The target is the PTS sorbitol transporter subunit IIA from Enterococcus.

Target sequence: MKLKSNWIKDAGGNDKMITGKITAIGEQAIDVNEKLLIFFDESATNGLKPYAIIQDVPKAAEITLQKGDEIRFGDMKYTVNHVGNTALKGLHEIQHASFVFDEVPESDSIVNGVYLSPFEVPQLEVGLTITYPGK

Starting minibinder sequence: NSNMSTLEKLRFLKEHATEEEMDELARFLYEDEKAYKKLLKELADKYDVSDSIMVKYLVAYIPRKNQ

Predicted structure:
């Protein structure tokens, strides 16, 4: 018998990583003073693209997301503090979410929002890998 | 207004922007209407926020239709 290491217990589904890639950054998508980024897949309208970051996540339907999870933009690690009611559906269907790098408000949180800490907009570039949790 | 945080600007828009204005802008931006730039600039100027904040508010709080 080979080593006992051949009996590696399946890690829970929570160890799976789903990767995506930034394919475009709208000319006005990122402002150093604006702690909110909007993401879409290539289906974003021409009116939205200048203000959005376009990503391609081939296995987007496998993304899972809940408070306490980690999202990475390149090597920058962010903790999920709150997931809006429509955020996961948007990520699954058109890779759409509003990423908020600020505190979760007591009321009127963004329904497609994913609230992250630290409260610092990551440096993004075309080609950057985004890593989501998955099943 | 111009020195407000992003969340303060979003809250200000939520308190002051009308449903009619936002529905009109949403139609232009979500449905690829050619004239969106003029309306976007007018509303951003009216509420003293950047074009990007106006769009981010709209995307965050105004329902989208199949786009």
């Amino acid at each position: 018998m080979k080593l006992k290491s051949n009996w590696i217990k399946d890690a829970g589904g929570n160890d799976k990583m789903i990767t995506g890639k930034i394919t475009a950054i709208g000319e006005q998508a990122i402002d150093v003073n604006e702690k909110l980024l909007i993401f879409f897949d290539e289906s974003a309208t021409n009116g939205l693209k200048p203000y959005a970051i376009i990503q391609d996540v081939p296995k987007a339907a496998e993304i899972t997301l809940q408070k306490g999870d980690e999202i990475r933009f390149g090597d920058m690690k962010y903790t999920v503090n709150h997931v809006g009611n429509t955020a996961l559906k948007g990520l699954h269907e058109i890779q759409h979410a509003s990423f908020v790098f600020d505190e979760v408000p007591e009321s009127d949180s963004i329904v497609n929002g994913v609230y992250l800490s630290p409260f610092e907009v990551p440096q993004l570039e075309v080609g950057l890998t985004i890593t989501y949790p998955g099943k | 207004n111009s020195n407000m945080s992003t969340l303060e600007k979003l809250r200000f828009l939520k308190e002051h922007a009308t449903e009619e204005e936002m529905d009109e802008l949403a139609r232009f931006l979500y449905e690829d209407e050619k004239a969106y730039k003029k309306l976007l600039k007018e509303l951003a100027d009216k509420y003293d926020v950047s074009d990007s904040i106006m769009v981010k508010y709209l995307v965050a709080y105004i329902p989208r239709k199949n786009q």

All structures and binding effects described here are computer predictions, not laboratory measurements.

Q: What does F28Y/A60S do to the starting binder? F28, in helix 2, has no consistent contact with the target, while A60, in helix 4, rests against target I110.

A: The modelled interaction gets much stronger, and this candidate becomes the working design. Y28 meets target G47, and S60 keeps the I110 contact while adding a hydrogen bond to target S98. A small side chain with a hydroxyl plausibly suits a spot beside both a nonpolar residue and a serine, but the credit cannot be divided between the mutations.

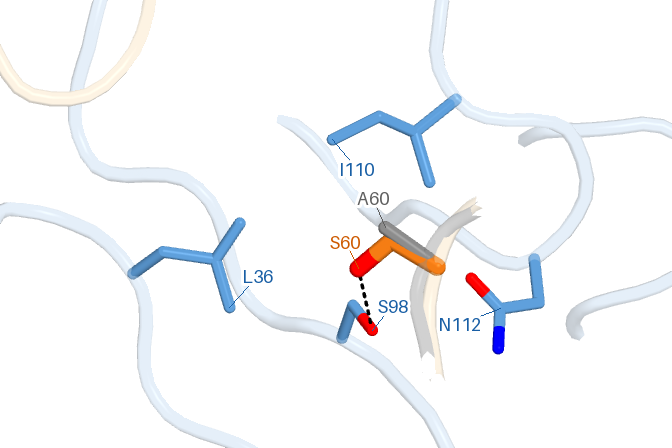
A60S among target L36, S98, I110 and N112, with the old side chain gray, the new one orange and target residues blue. Here and below, any dashes link polar atoms that lie close in one sampled model; the text counts only contacts that most of the models share.

Q: The binder's Y28 now lies against target G47. How does Y28K fare?

A: This candidate is a poorer predicted binder, so tyrosine stays. K28 makes no lasting contact with the target. Glycine leaves its backbone exposed, and a flat ring may cover that surface better than a flexible, charged chain.

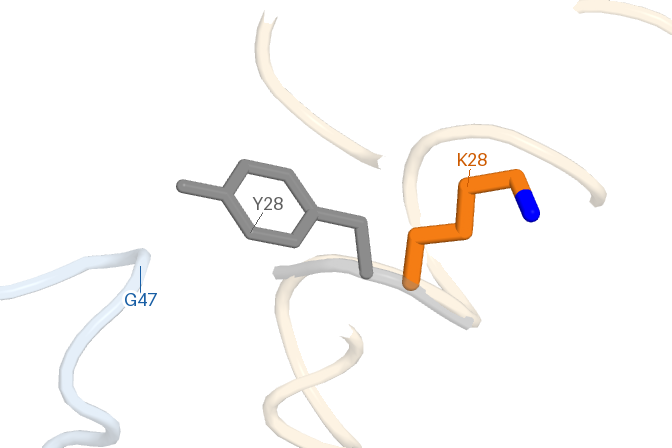
Y28K beside target G47.

Q: What about Y61F, which removes the hydroxyl from a helix 4 residue touching target I110?

A: Predicted binding is about the same, and the working design keeps Y61. F61 still touches I110, which suggests the hydroxyl adds little.

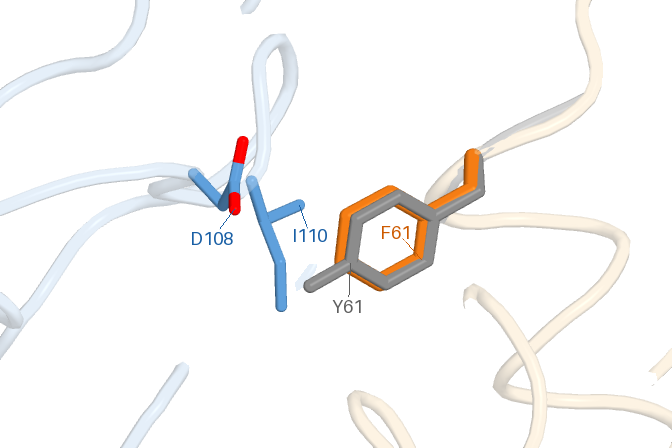
Y61F with target D108 and I110.

Q: L10, in the binder's first helix, only grazes target L36 and I110. What happens with L10W?

A: The modelled interaction hardly changes, and the mutation is not kept. W10 settles against target I110, but contacts in binder helix 2 rearrange, and L29 loses its backbone hydrogen bond to target T45. The gains and losses may cancel.

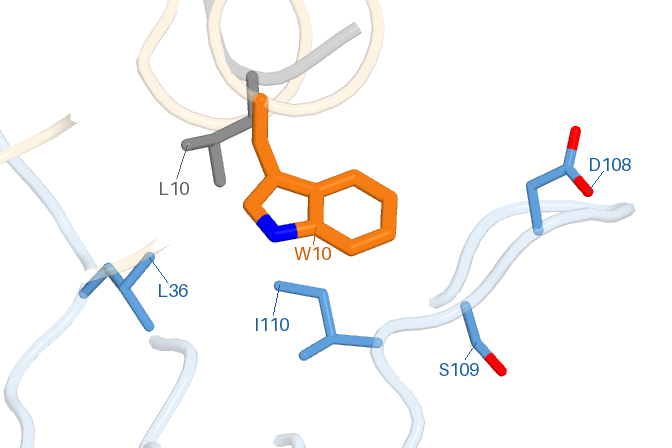
L10W near target L36, D108, S109 and I110.

Q: The binder's D51, in helix 4, sits against the target's Y51. What follows from D51Y?

A: The modelled interaction gets much weaker, so aspartate stays. The new tyrosine scarcely reaches the target's ring, and binder T6 loses its hydrogen bonds to the backbone of target N33 and K35. Aspartate often stabilizes the start of a helix, so the swap may disturb the local structure as well as the fit.

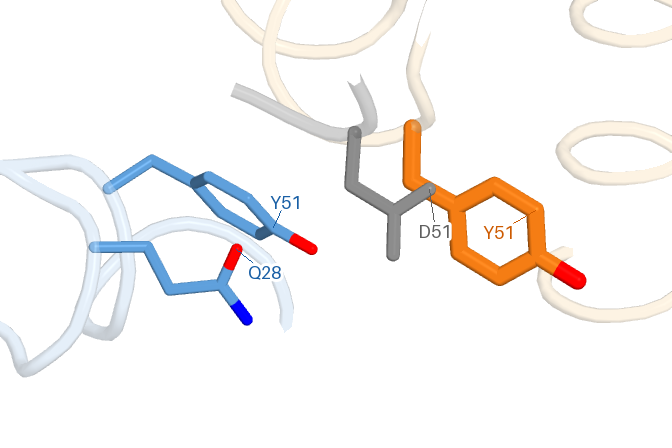
Binder mutation D51Y with target Q28 and Y51.

Q: How does K14I/V59I compare? Binder K14, in helix 1, forms a salt bridge with target D108. V59, in helix 4, nestles against target I38 and F40, and its backbone hydrogen-bonds to target N112.

A: The pair makes a far poorer predicted binder and is dropped. I14 cannot form the salt bridge and only brushes D108. I59 keeps I38 and F40 and reaches target L48, but the bond to N112 is gone. Either polar loss could be responsible.

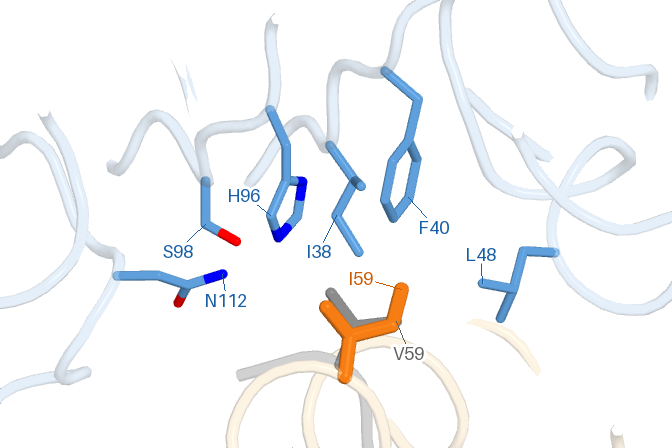
V59I among target I38, F40, L48, H96, S98 and N112.

Q: V55, also in binder helix 4, leans on target Y51. What is the effect of V55I?

A: Predicted binding weakens sharply, and valine is retained. I55 still touches target Y51, and the other contacts change little, so they do not explain the drop. There may simply be no room for the extra carbon.

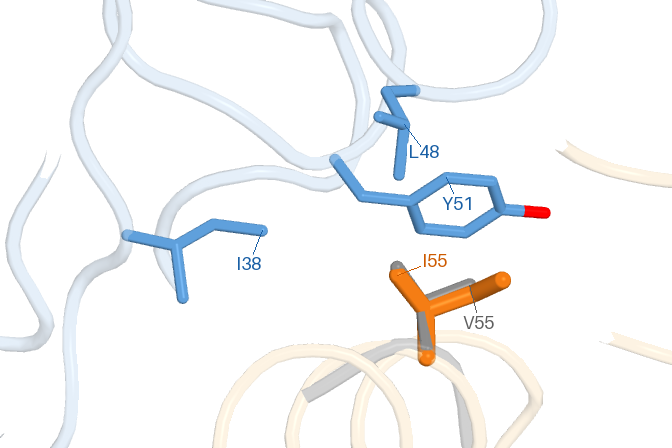
V55I with target I38, L48 and Y51.

Q: What does D32T/V59L do? Binder D32, in the loop after helix 2, touches target T45 and hydrogen-bonds to the backbone of N46 and G47. Binder V59 holds its contacts with target I38, F40 and N112.

A: The modelled interaction becomes far weaker, and the working design stands. The candidate has no reliably predicted position on the target, so its contacts cannot be read. Threonine lacks the carboxylate that can accept hydrogen bonds from a backbone, and leucine reshapes a nonpolar contact. Either could matter.

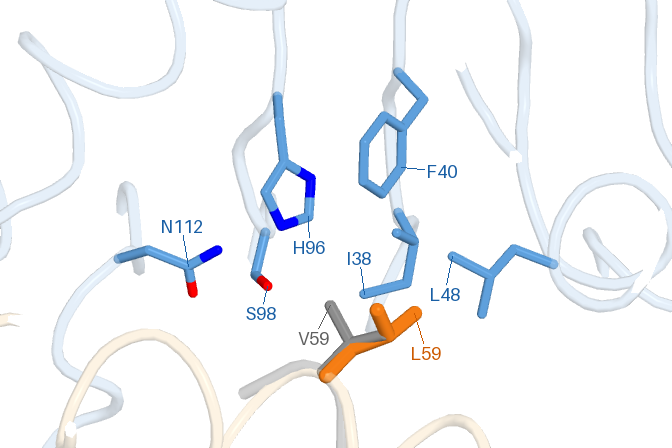
V59L, from the D32T/V59L candidate, with target I38, F40, L48, H96, S98 and N112.

Q: And D32I/N66S? This pairs a different replacement for the aspartate bonded to target N46 and G47 with a mutation at the end of binder helix 4, where N66 has no regular target partner.

A: It is a much poorer predicted binder and is set aside. Again the binding arrangement is uncertain. D32I is the likelier cause, since an isoleucine side chain cannot hydrogen-bond to the target loop, though this candidate does not isolate it.

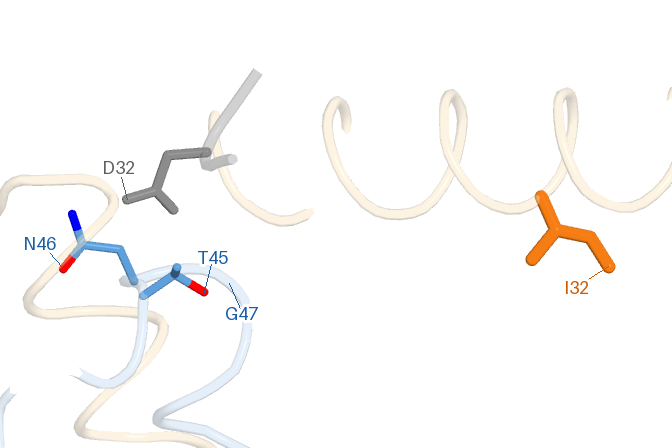
D32I, laid onto the earlier design's pose, beside target T45, N46 and G47.

Q: Binder S52, early in helix 4, hydrogen-bonds to target E34 and touches target Y51. What comes of S52I?

A: The modelled interaction gets far weaker, so serine remains. I52 touches target Q28 and Y51 but cannot bond to E34, and binder T6 loses its hydrogen bonds to the neighbouring target backbone. Replacing a carboxylate's polar partner with a bulky hydrocarbon probably costs more than the added contact returns.

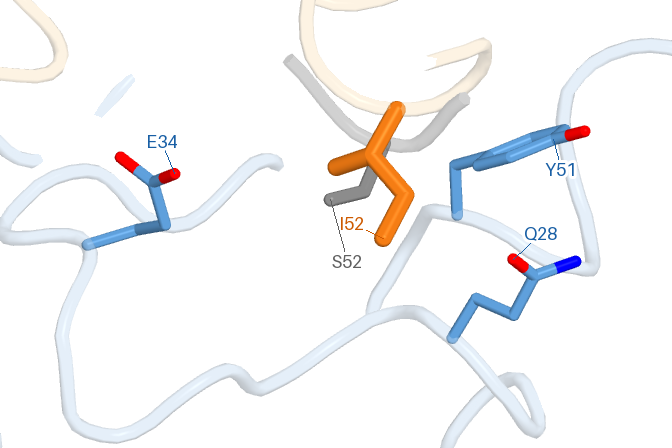
S52I with target Q28, E34 and Y51.

Q: How does L29Y/S60W fare? Binder L29, in helix 2, lies against target G47 and L48, with a backbone hydrogen bond to T45. Binder S60 bonds to target S98 and touches I110.

A: Predicted binding falls steeply, and neither mutation is kept. Y29 touches target T45, G47 and L48 and hydrogen-bonds to T45. W60 spreads over target D108 and I110 but gives up the bond to S98. That loss or crowding by either ring could explain the result, despite the added contacts.

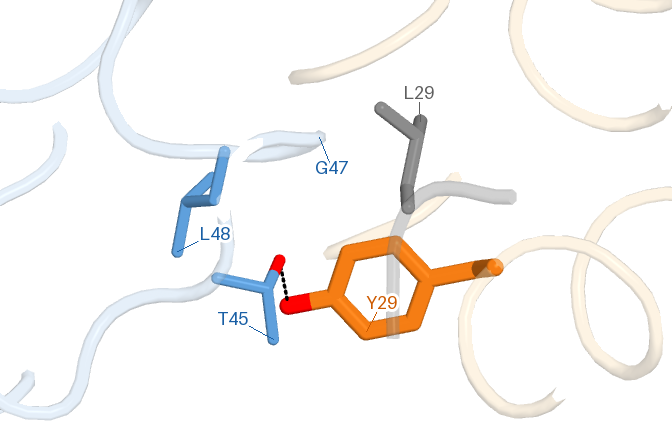
L29Y against target T45, G47 and L48.

Q: What does V59L do alone, at the binder position that meets target I38, F40 and N112?

A: It yields a much poorer predicted binder, and V59 stays. L59 preserves those contacts, including the backbone hydrogen bond, and adds target L48, so no lost contact at this position explains the outcome. Every candidate with leucine or isoleucine here does badly, hinting at a space sized for valine. This mutation could also account for much of the decline with D32T/V59L.

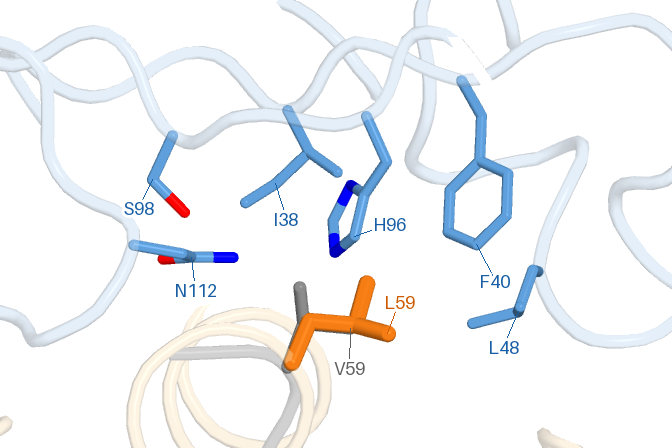
V59L surrounded by target I38, F40, L48, H96, S98 and N112.

Q: Binder E31, at the end of helix 2, only skims target T45, and binder Y61 touches target I110. What happens with E31R/Y61I?

A: The modelled interaction is essentially unchanged, and the working design stays as it is. Neither new residue keeps a regular target contact, while binder L10 moves against target I110. Both positions seem tolerant, unless the effects offset each other.

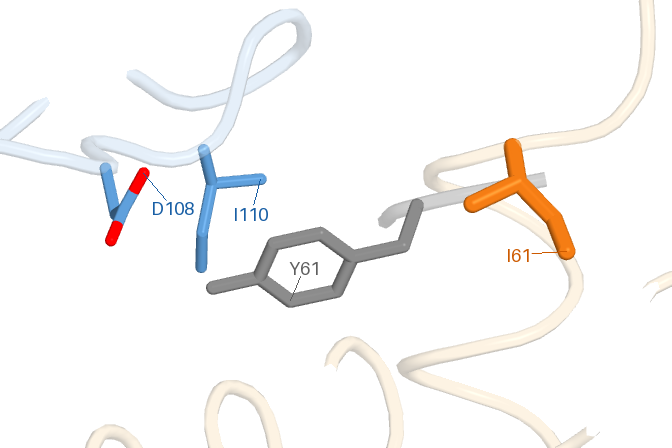
Y61I near target D108 and I110.

Q: What about L29K/D32L? Binder L29 and D32 together hold the target loop running from T45 to L48.

A: This candidate is a far poorer predicted binder and is discarded. It cannot be placed on the target with any confidence. Lysine brings charge to a nonpolar contact, while leucine removes the group that bonds to the loop's backbone. Every candidate lacking D32 has ended up without a dependable placement, though each carries another mutation too.

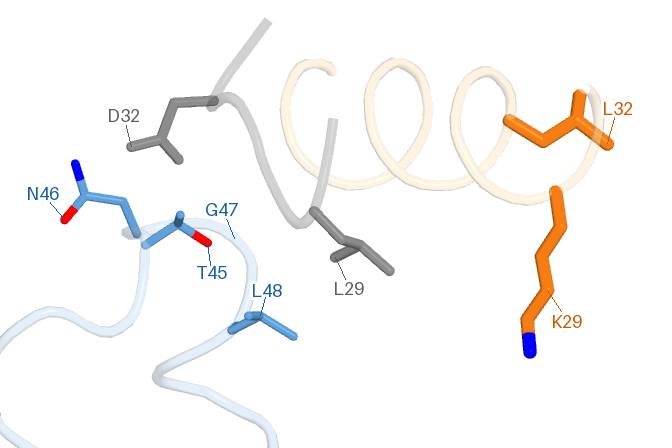
L29K/D32L, laid onto the earlier design's pose, with target T45, N46, G47 and L48.

Q: What is the effect of N66K, where the binder's asparagine has no regular contact with the target?

A: Predicted binding holds about level, and N66 is retained. K66 finds no partner either. This tolerance supports D32I as the main problem in D32I/N66S, although serine at 66 is never tested alone.

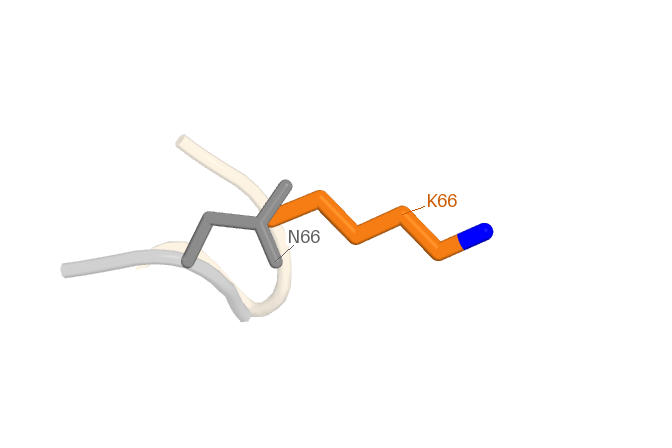
N66K, with no target residue close enough to be drawn.

Q: How does L29W compare with the binder's leucine, which contacts target T45, G47 and L48?

A: The modelled interaction gets weaker, so leucine stays. W29 hydrogen-bonds to target T45 and touches L48 but leaves G47, and binder Y28 and Y30 lose their contacts with that loop. Taken with the tyrosine and lysine candidates, this suggests a preference for a medium-sized nonpolar side chain.

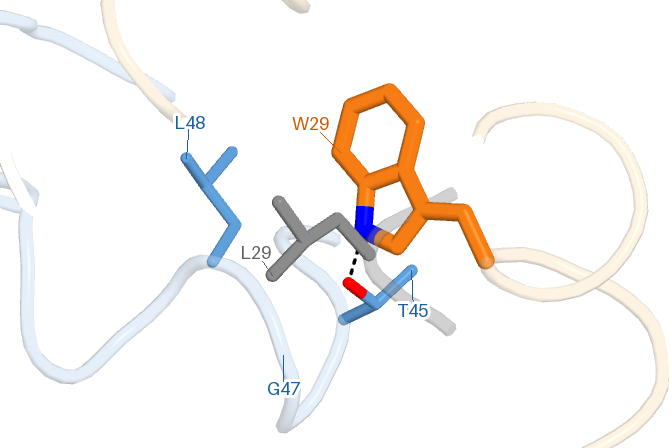
L29W beside target T45, G47 and L48.

Q: Q67, the binder's last residue, has no persistent target contact. What does Q67H do?

A: It makes no real difference to predicted binding and is not adopted. H67 also lacks a stable partner, as might be expected at a mobile chain end.

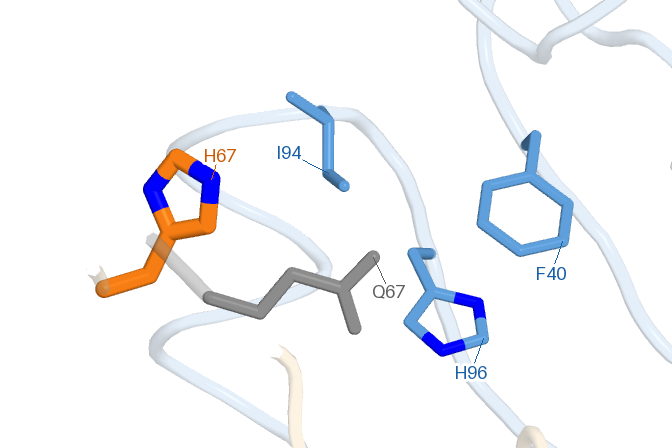
Q67H with target F40, I94 and H96.

Q: R11, in binder helix 1, makes no consistent contact with the target. What follows from R11Q?

A: The candidate is a better predicted binder and becomes the working design. Q11 only brushes target D108, which hardly explains the gain. Elsewhere, binder Y36 gains a hydrogen bond to the backbone of target G47 and binder Y30 meets T45, while binder T6, Y28 and L29 each give up a contact. Similar shifts occur in candidates with no predicted gain, so the cause remains unclear.

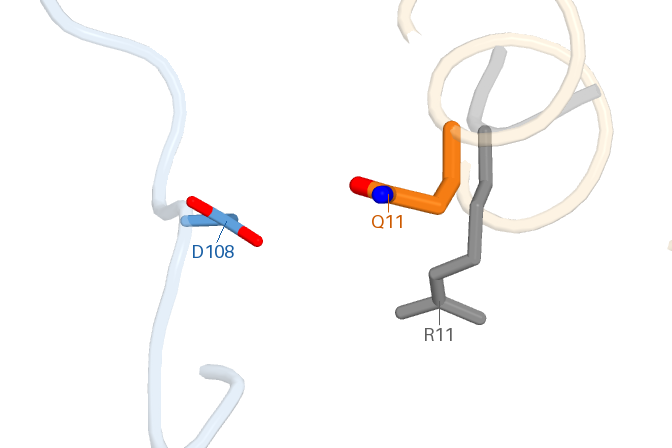
R11Q near target D108.

Q: How does K14R/L40G fare? Binder K14 pairs with target D108, and L40, in binder helix 3, rests on target Y51.

A: The modelled interaction gets weaker, and the pair is not carried forward. R14 preserves the salt bridge, whereas G40 no longer reaches target Y51. Glycine both removes a nonpolar contact and tends to loosen a helix, making L40G the likelier cause, though it is not tested alone.

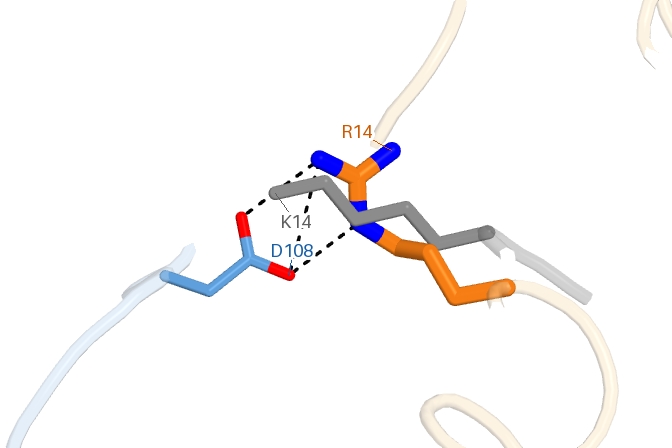
K14R with target D108.

Q: Which design is best overall?

A: It is the working design carrying R11Q/F28Y/A60S, a far better predicted binder than the starting one, with a confidently modelled interface.

Final sequence: NSNMSTLEKLQFLKEHATEEEMDELARYLYEDEKAYKKLLKELADKYDVSDSIMVKYLVSYIPRKNQ

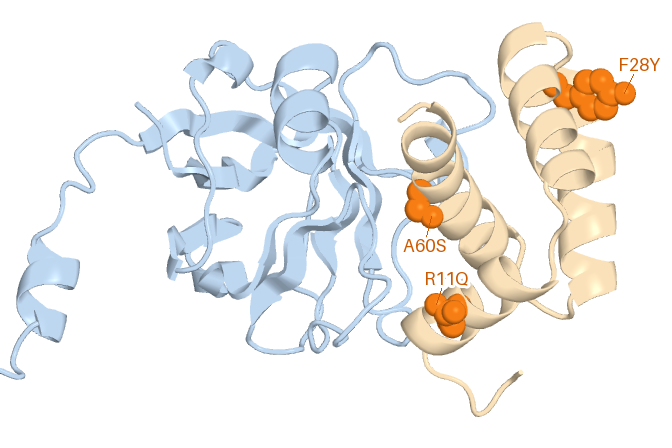
The whole final complex, with the target pale blue, the binder pale orange and side chains that differ from the start as orange spheres.

Q: What does this target want from a binder?

A: The predictions favor a close fit along binder helix 4. Valine at 55 suits target Y51, and valine at 59 suits target I38 and F40, with even slightly larger replacements disfavored. Binder D51, S52 and L40 also meet target Y51, and the predictions favor keeping them. Target E34 takes polar partners, namely hydrogen bonds from binder S50 and S52 and a salt bridge from K56, although only S52 among these is tested.

Around the target's T45 to L48 loop, the predictions favor leucine at binder position 29 and tyrosine over lysine at 28. They also favor keeping D32 and S60 and a positive charge at 14 facing target D108, though that evidence comes from paired mutations. Neither Y28, D32 nor S60 is among the final model's main contacts, so their roles are less certain. Glutamine is preferred to arginine at 11, while binder positions 10, 31, 61, 66 and 67 tolerate the changes tried.

The modelled results argue against adding bulk at close-fitting positions and against trading hydrogen bonds or salt bridges for hydrocarbon. Several candidates touch more of this target and are still poorer predicted binders.